The target is the putative HTH-type transcriptional regulator YxaF.

Target sequence: MGNSEKSRALALATAERLFRLQGYSATGLAQIIEESGSPKGSFYYLFPDGKTELALQVLERYVASGVAFLSRAGQDNLVDPDHYIHAICDGLAAEMAASQFQLGCIIQNMTIDKVFEVPAVAEKLQSGAAAWESCLSDQLEKRGMDQPSAQSRAKALLAALEGARTLARIQSSTEPFKAVARAFTATAK

Starting binder sequence: MKRRSGLSSEETRREIIKLISELYSIAFEGDADDEIVEEIREKAKEVGMPDEEFSALKKFLFPAD

This is the structural model for those sequences.
Amino acid sequence: MGNSEKSRALALATAERLFRLQGYSATGLAQIIEESGSPKGSFYYLFPDGKTELALQVLERYVASGVAFLSRAGQDNLVDPDHYIHAICDGLAAEMAASQFQLGCIIQNMTIDKVFEVPAVAEKLQSGAAAWESCLSDQLEKRGMDQPSAQSRAKALLAALEGARTLARIQSSTEPFKAVARAFTATAK
Amino acid sequence: MKRRSGLSSEETRREIIKLISELYSIAFEGDADDEIVEEIREKAKEVGMPDEEFSALKKFLFPAD
């Protein structure tokens, strides 16, 4: 009973790391099983529909983690949307630096992969990106932006942050996140 | 160039990434246990992760009360 949940948690965490590090297509089930330490029989029992079912569950966890981050950032200042944007950029920069600029975004990776042709995956990617955008918009609106402006800013900010992650990895530098902060606020940090 | 743990540079990077992925799992589950997080901090130190990078990541993942 508890061993099944432990094996599932290990498999999901391992797959998330590998998908972020090397992408979906480059990550085989054999590598996930080996690196998670899960018995092979337990793995196929937990994920009877294979890599696609695993991918959907990993994506659900990854999207939820992003929503949690976006909801918790900048809570020390609830009146200044520029402070919130700096907090987001600082947090993502810290994440990239800690991974030595190696961990990418699963949403980006899957959009250029054949797995995007799977309807359930495409749907979860769409709803996941929409959830991040809505969270950004809500946080900006709570800090005084009118709803149309908050929605428009959140859409542009999400696109810019995803681009900054790509450039940060290419450059081995947090500078792209600083550039986003400068472009989206009146005061650079 | 200097080896702190006897691992190559690539092995060190892989170990650091495994350790920070453990932190992500703990943060996602919402069951932060200071003892477990500090165990991971000590392992990260042993493999050569700069302590200021760990602290910045910890602040991001586990906001203070």
């Amino acid at each position: 009973m508890g061993n099944s949940e432990k094996s599932r948690a290990l498999a999901l965490a391992t797959a998330e790391r590998l998908f972020r590090l090397q992408g979906y297509s480059a990550t085989g089930l054999a590598q996930i099983i080996e690196e998670s330490g899960s018995p092979k029989g337990s793995f196929y029992y937990l994920f009877p529909d294979g890599k696609t079912e695993l991918a959907l569950q990993v994506l659900e966890r990854y999207v939820a983690s992003g929503v949690a981050f976006l909801s918790r950032a900048g809570q020390d200042n609830l009146v200044d949307p520029d402070h919130y944007i700096h907090a987001i950029c600082d947090g993502l920069a810290a994440e990239m630096a800690a991974s030595q600029f190696q961990l990418g975004c699963i949403i980006q990776n899957m959009t250029i992969d054949k797995v995007f042709e799977v309807p359930a995956v495409a749907e979860k990617l769409q709803s996941g990106a929409a959830a991040w955008e809505s969270c950004l918009s809500d946080q900006l609106e709570k800090r005084g932006m009118d709803q149309p402006s908050a929605q428009s800013r959140a859409k542009a900010l999400l696109a810019a942050l995803e681009g900054a992650r790509t450039l940060a990895r290419i450059q081995s530098s947090t500078e792209p996140f600083k550039a986003v902060a400068r472009a989206f606020t009146a005061t650079a940090k | 160039m200097k080896r702190r743990s006897g691992l190559s540079s690539e092995e060190t990077r892989r170990e650091i990434i495994k350790l920070i992925s453990e932190l992500y799992s703990i943060a996602f589950e919402g069951d932060a246990d200071d003892e477990i997080v500090e165990e991971i901090r000590e392992k990260a130190k042993e493999v050569g992760m700069p302590d200021e990078e760990f602290s910045a990541l910890k602040k991001f993942l586990f906001p203070a009360d």

All the structures and binding effects described here are computed; none of them has been measured.

Carrying I17L and F28V, the binder is probably weaker than the starting design, which stays the current lead. Both positions are on the binder's helix 1. In the lead, I17 packs against the target's R17, Q102 and L103, and F28 against the target's A64 and S65. With both edits in place the model no longer settles on a bound arrangement it trusts, so there are no new contacts to compare. Valine is much smaller than phenylalanine and probably covers less of the target, but the round can't separate the two edits.

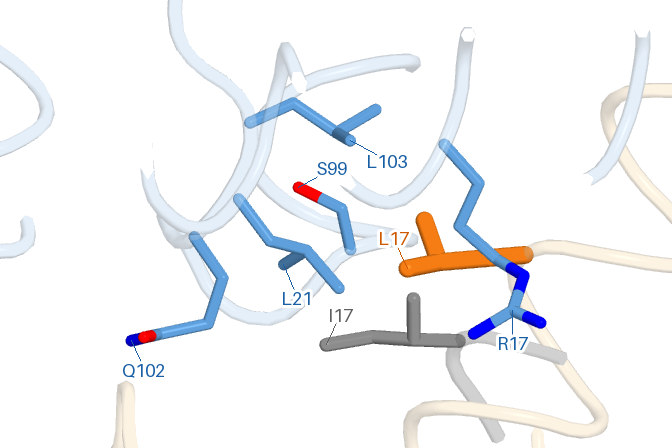
Close-up of I17L near target residues R17, L21, S99, Q102 and L103, with the old side chain in gray, the new one in orange and the target in blue. These views use one predicted model apiece and draw its polar contacts as dashes; the text goes by what most predictions agree on, which may be fewer bonds.

It is E29M and F60L whose predicted consequences for binding come next: binding worsens by a wide margin, and the current lead is unchanged. E29, on helix 1, forms a salt bridge with the target's R61, while F60, on helix 3, packs on the target's G91. The edited binder has no reliable predicted pose. Methionine carries no charge, so it can't replace the salt bridge, which may be part of the cost.

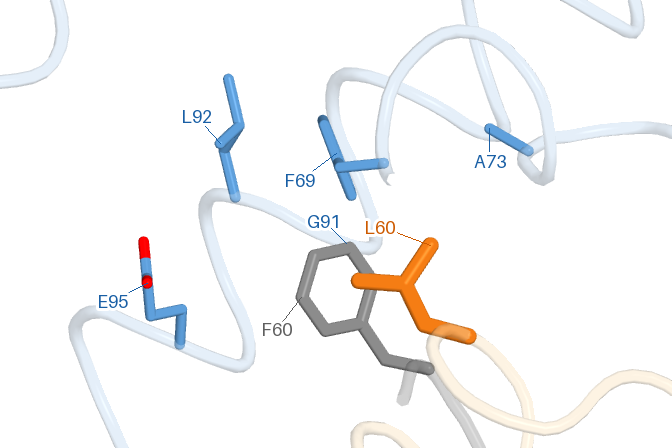
Close-up of F60L near target residues F69, A73, G91, L92 and E95.

The predicted binding call for F60T with L61E is a large loss, and neither edit is kept. These neighbors sit on helix 3. F60 packs on the target's G91, and L61 makes only slight contact with the target's R72. The model gives no dependable placement for the pair of replacements. Threonine is far smaller than phenylalanine and likely leaves much of that surface uncovered; what L61E adds to the loss is unknown.

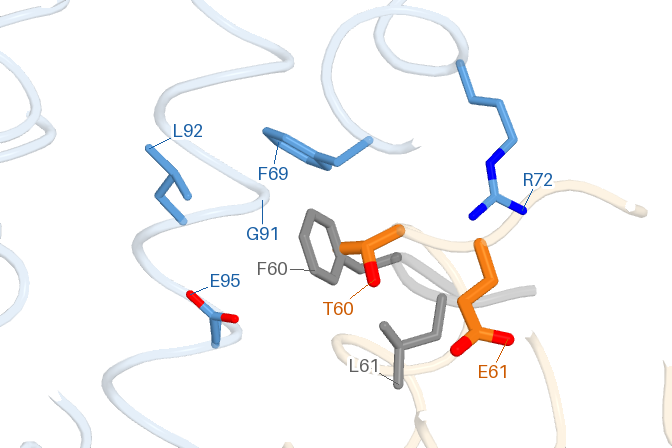
Close-up of F60T and L61E, laid onto the earlier design's pose, near target residues F69, R72, G91, L92 and E95.

Carrying F60M and L61A, the binder is probably weaker than the current lead, so the starting design still stands. The contacts at stake are the same: F60 against the target's G91, and L61 lightly against R72. Again the prediction is too uncertain to show what the new side chains do. Alanine is shorter than leucine and likely has less to offer at position 61, though F60M may matter as much or more.

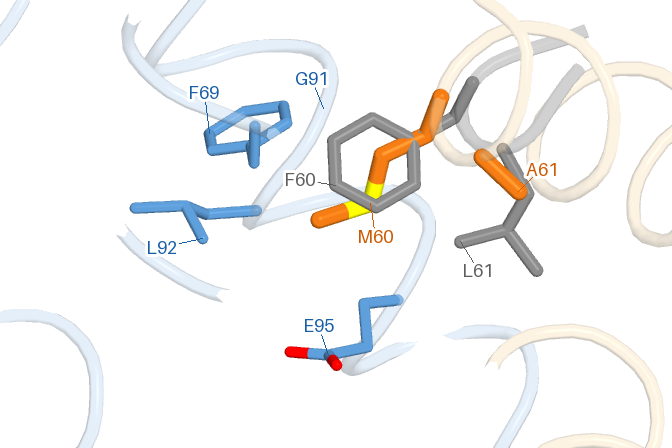
Close-up of F60M and L61A near target residues F69, G91, L92 and E95.

It is I26L, E53Q and P63G whose predicted effect is in question now: binding improves by a large step, and all three edits are carried into a new lead. Position 26 on helix 1 has no steady contact with the target before or after. Position 53 on helix 3 lightly touches the target's A97 and A98 in both versions, and position 63, in a loop, does the same with R72. The changes appear elsewhere: Y24 now packs on the target's L103, and F60 packs on L92 and gains a backbone hydrogen bond to R72, while F28 loses its packing on S65. The contacts at the edited positions don't explain the size of the gain.

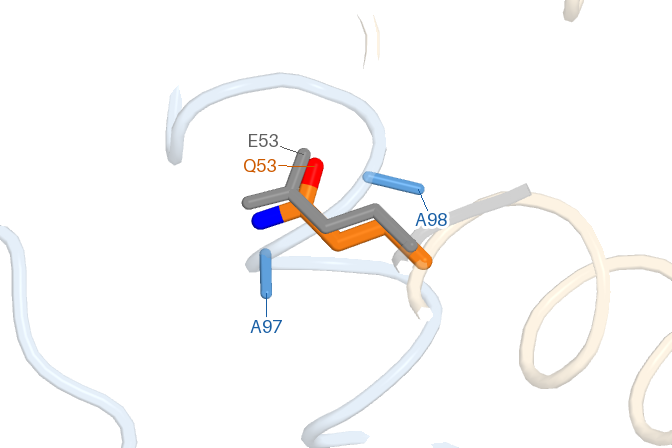
Close-up of E53Q near target residues A97 and A98.

The predicted binding call for F60R with L61Y is a gain, and both edits join the lead. On helix 3, R60 keeps packing on the target's F69, G91 and E95 and adds a salt bridge with E95, but gives up L92 and comes near the like-charged R165. Y61 keeps the backbone hydrogen bond to R72 and adds a hydrogen bond to E95 as well as packing on it. The new polar and charged contacts with the acidic E95 probably help, though the round doesn't show which edit matters more.

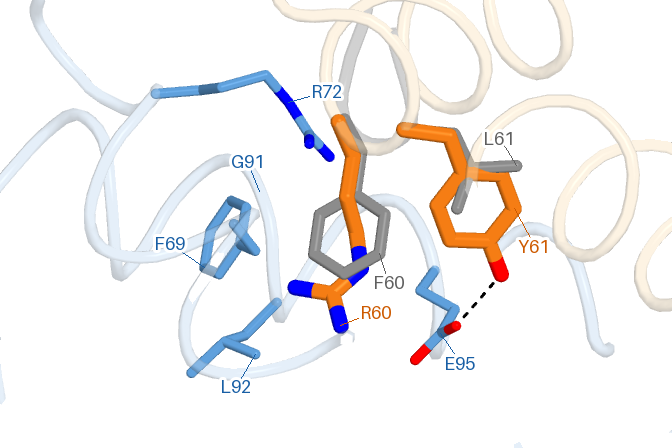
Close-up of F60R and L61Y near target residues F69, R72, G91, L92 and E95.

Carrying R13I and E29S, the binder is probably about as good as the current lead, which is kept without them. Both positions are on helix 1. R13 packs on the target's Q102; isoleucine there makes only light contact with S99, Q100 and Q102. In this lead E29 merely brushes the target's A9 and R61, and serine reaches nothing steadily. Since E29 isn't forming its salt bridge here, there is probably little for E29S to lose.

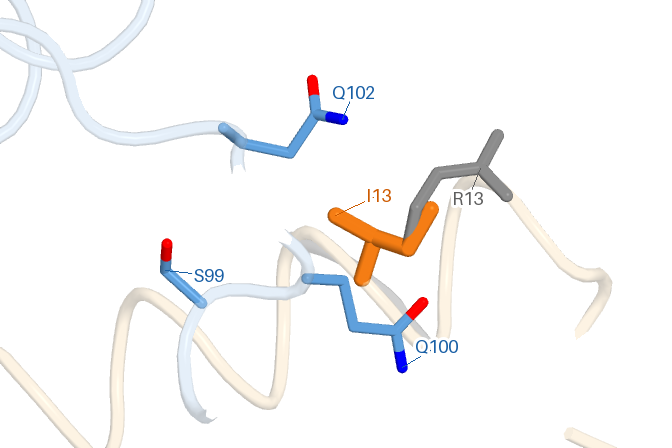
Close-up of R13I near target residues S99, Q100 and Q102.

It is I17L, Y24F and F28S, all on helix 1, whose modelled consequences are reported here: binding worsens greatly, and the lead stays put. L17 still packs on the target's S99, Q102 and L103, but trades R17 for L21. F24 still packs on E16 and S65 and adds Y62, yet loses the hydrogen bonds that Y24 makes to E16 and S65. S28 only grazes R61 and S65, where F28 packs on R61. Phenylalanine lacks tyrosine's hydroxyl, so the lost hydrogen bonds are a likely part of the cost.

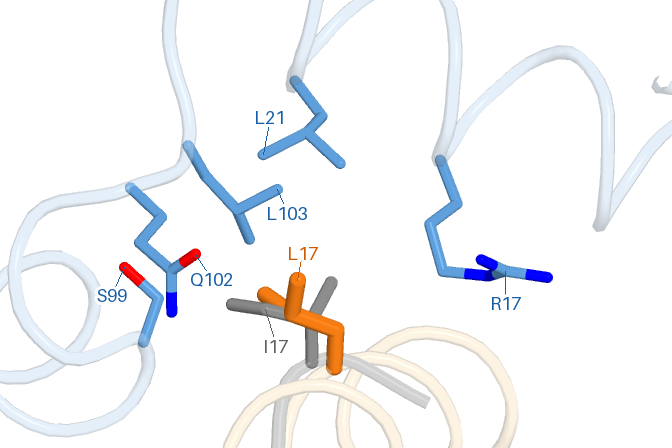
Close-up of I17L near target residues R17, L21, S99, Q102 and L103.

The predicted binding call for K2L, R14Y and F28H is a loss, and none of the three is carried forward. Position 2, in a loop, has no steady contact either way. On helix 1, Y14 gains hydrogen bonds to the target's R17 and E35 and packs on L21 and E35, where R14 has nothing steady. H28 keeps the packing on R61 and adds a hydrogen bond to S65. On contacts alone this looks like an improvement, so they don't explain the result.

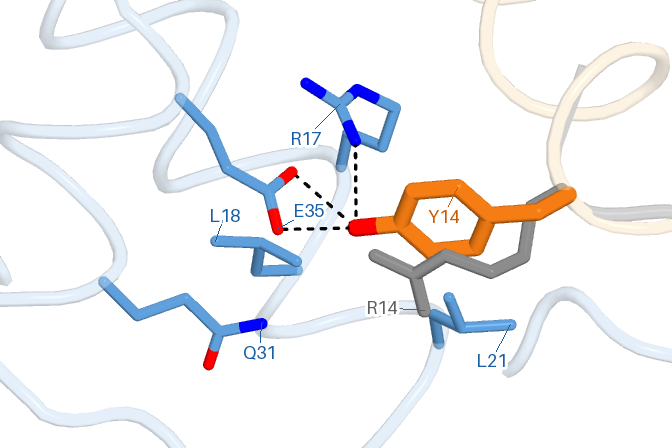
Close-up of R14Y near target residues R17, L18, L21, Q31 and E35.

Carrying F28M and Y61F, the binder is probably weaker than the current lead, which remains as it was. M28 moves its packing from the target's R61 to A64 and S65. F61 keeps the backbone hydrogen bond to R72 and the packing on E95, but no longer hydrogen-bonds to E95. Y24 also loses its hydrogen bond to S65. Removing the hydroxyl at position 61 probably hurts beside the acidic E95, though F28M may share the blame.

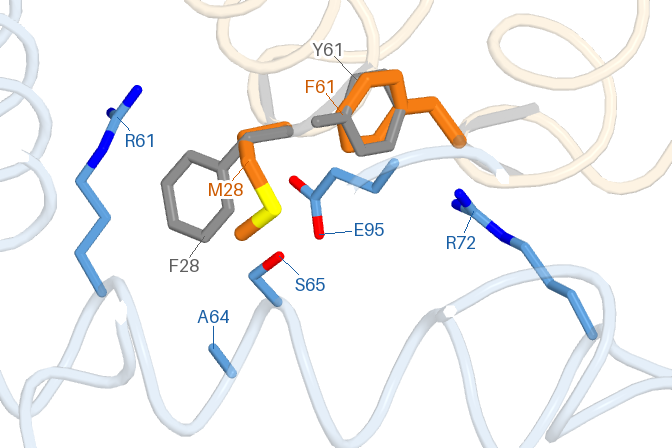
Close-up of F28M and Y61F near target residues R61, A64, S65, R72 and E95.

It is I20M, E29K and A56W whose computed effect on binding follows: binding worsens severely, and the lead is unchanged. I20, on helix 1, packs on the target's A98 and S99. E29 is in slight contact with A9 and R61, and A56, on helix 3, with A94. No trustworthy pose comes out for the edited binder. Tryptophan is far bulkier than alanine and may not fit where A56 sits, but any of the three edits could be responsible.

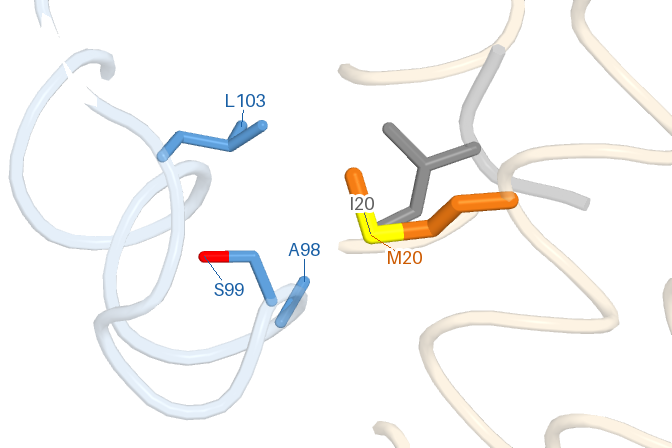
Close-up of I20M near target residues A98, S99 and L103.

The predicted binding call for I20L with R60L is a large loss, and both are dropped. L20 packs on the same target residues as I20, A98 and S99. L60 still packs on F69, G91 and E95, but the salt bridge with E95 and the backbone hydrogen bond to R72 are gone. Leucine has no charge to pair with E95, which probably accounts for some of the loss; I20L can't be ruled out as a contributor.

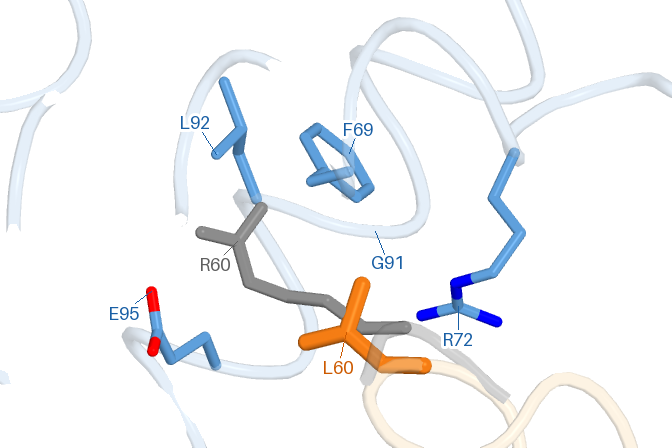
Close-up of R60L near target residues F69, R72, G91, L92 and E95.

Carrying S21E, Y24D and Y61H, the binder is probably much weaker than the current lead, which holds its place. S21, on helix 1, packs on the target's R17. Y24 packs on and hydrogen-bonds to both E16 and S65, and Y61 is bound to E95 and R72 as before. The model can't place the edited binder with confidence. Aspartate at position 24 would put a negative charge near the target's E16, a likely source of repulsion, but the three edits aren't separated.

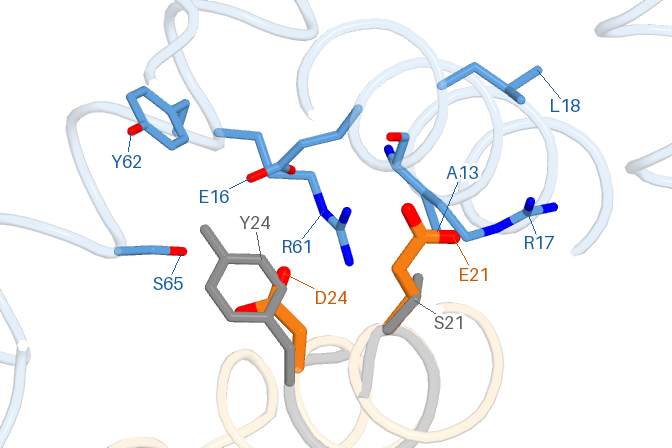
Close-up of S21E and Y24D, laid onto the earlier design's pose, near target residues A13, E16, R17, L18, R61, Y62 and S65.

It is Q53L and R60K, both on helix 3, whose predicted consequences are described now: binding improves, and both edits enter the lead. L53 packs properly on the target's A97 and A98, which Q53 only skims. K60 keeps the salt bridge with E95 and the packing on F69, G91 and E95, and regains L92, but loses the backbone hydrogen bond to R72. A nonpolar leucine probably suits the two alanines better than glutamine does, though R60K may contribute too.

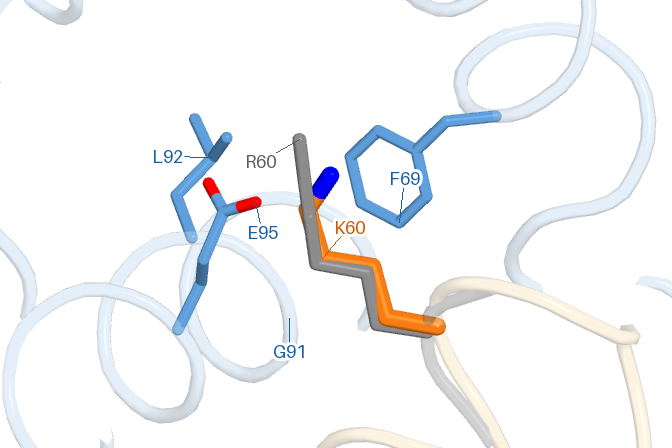
Close-up of R60K near target residues F69, G91, L92 and E95.

The predicted binding call for E29Y with L53Q is a large loss, and the lead keeps E29 and L53. In this lead E29 again forms its salt bridge with the target's R61; Y29 packs on R61 without one. Q53 returns to light contact with A97 and A98. The backbone hydrogen bond from R13 to Q102 also disappears. Losing the charge pairing at R61 is a likely cost, but L53Q also undoes a carried edit, so the blame can't be divided.

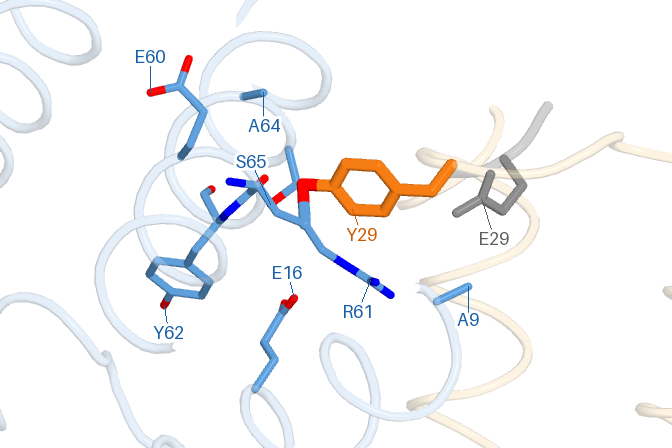
Close-up of E29Y near target residues A9, E16, E60, R61, Y62, A64 and S65.

Carrying E29R and K60R, the binder is probably much weaker than the current lead, which is retained. E29 has its salt bridge with the target's R61, and K60 has its own with E95. No believable bound arrangement emerges for the edited version. E29R swaps an attractive charge for one that likely repels R61. K60R keeps the positive charge, and arginine was part of an earlier lead, but its share here remains open.

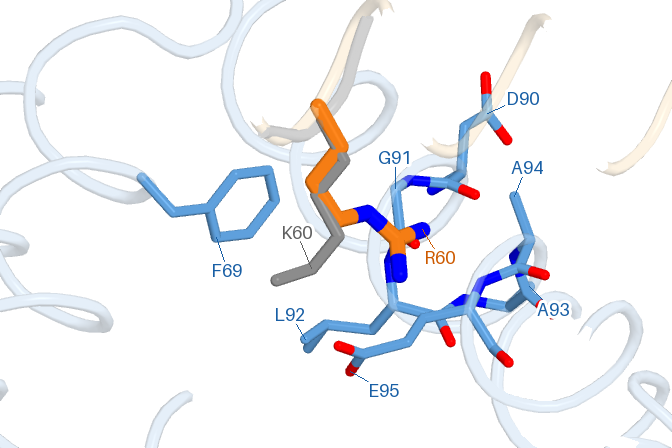
Close-up of K60R, laid onto the earlier design's pose, near target residues F69, D90, G91, L92, A93, A94 and E95.

It is R13V, L57I and Y61R whose modelled effect is given here: binding worsens drastically, and the lead doesn't change. R13 packs on the target's Q102 and makes a backbone hydrogen bond to it. L57, on helix 3, packs on E95, and Y61 holds E95 and R72. The edited interface isn't predicted clearly enough to read. Arginine at position 61 would bring a positive charge near the target's R72, which may be unfavorable, but the other two edits are equally untested alone.

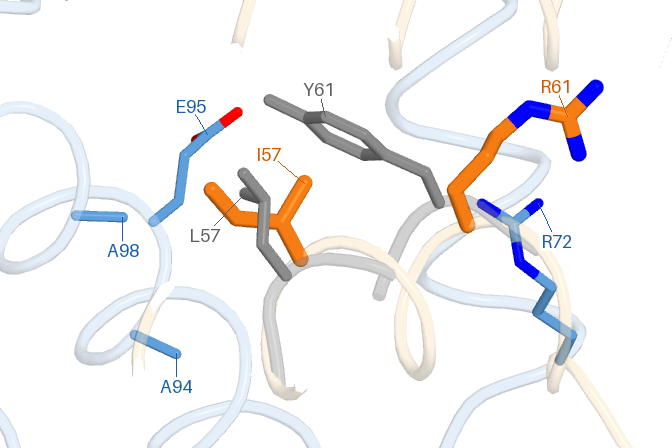
Close-up of L57I and Y61R, laid onto the earlier design's pose, near target residues R72, A94, E95 and A98.

The predicted binding call for R4Y, F28R and K60F is a gain, and all three edits are carried into the lead. Y4, in a loop where R4 touches nothing steadily, packs on the target's A98 and Q100 and hydrogen-bonds to the backbone of both regions: its side chain to A98, its own backbone to Q100. R28 hydrogen-bonds to S65 and to the backbone of R61, despite the like charge nearby. F60 gives up the salt bridge with E95 but still packs on F69, G91 and L92. E29 loses its salt bridge with R61. The new contacts from Y4 probably help, though no edit is tested alone.

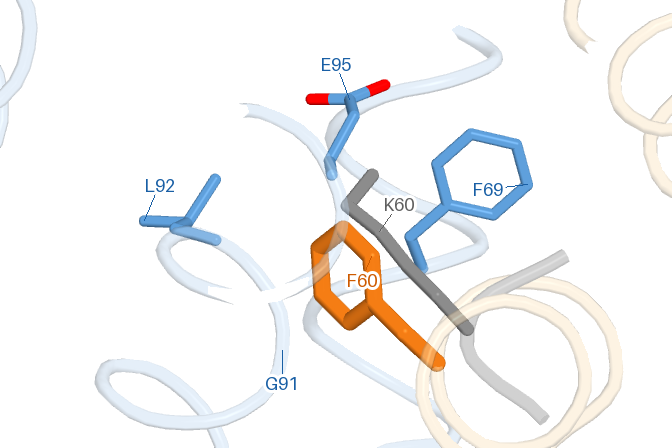
Close-up of K60F near target residues F69, G91, L92 and E95.

This lead is the overall best design, predicted to bind far better than the starting one.

Final binder sequence: MKRYSGLSSEETRREIIKLISELYSLAREGDADDEIVEEIREKAKEVGMPDELFSALKKFYFGAD

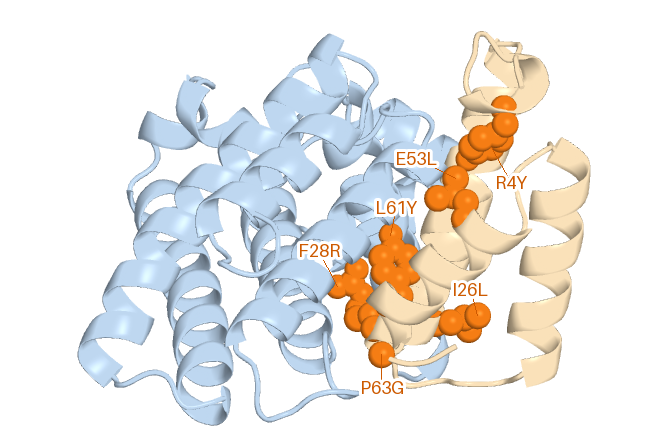
The whole final complex, with the target in pale blue, the binder in pale orange and the side chains that differ from the start as orange spheres.

The predictions favor a binder that lays helix 1 and helix 3 against the target's helices and the loop around Q100 to L103. On helix 1, I17 and I20 supply nonpolar packing near S99 and L103 and at A98; leucine at either position, and methionine at 20, appear only in losing combinations. Y24 combines an aromatic ring with hydrogen bonds to E16 and S65, and neither phenylalanine nor aspartate replaces it successfully. On helix 3, the alanines at 97 and 98 favor a nonpolar residue such as L53. Position 61 favors tyrosine, which can both pack on E95 and hydrogen-bond to it.

Position 60 is less simple. Phenylalanine, arginine and lysine all occur in leads, so either a broad aromatic surface or a positive charge facing E95 can serve, while leucine, threonine and methionine turn up only in losses. Position 28 ends as arginine, after valine, serine, histidine and methionine each appear in weaker designs. In the loop, Y4 adds contacts at A98 and Q100. The clearest thing to avoid is a positive charge at position 29, facing R61; a salt bridge there looks useful, but the best design does without it. Most of these edits were tried together, so each preference is a lead to test alone, not a settled rule.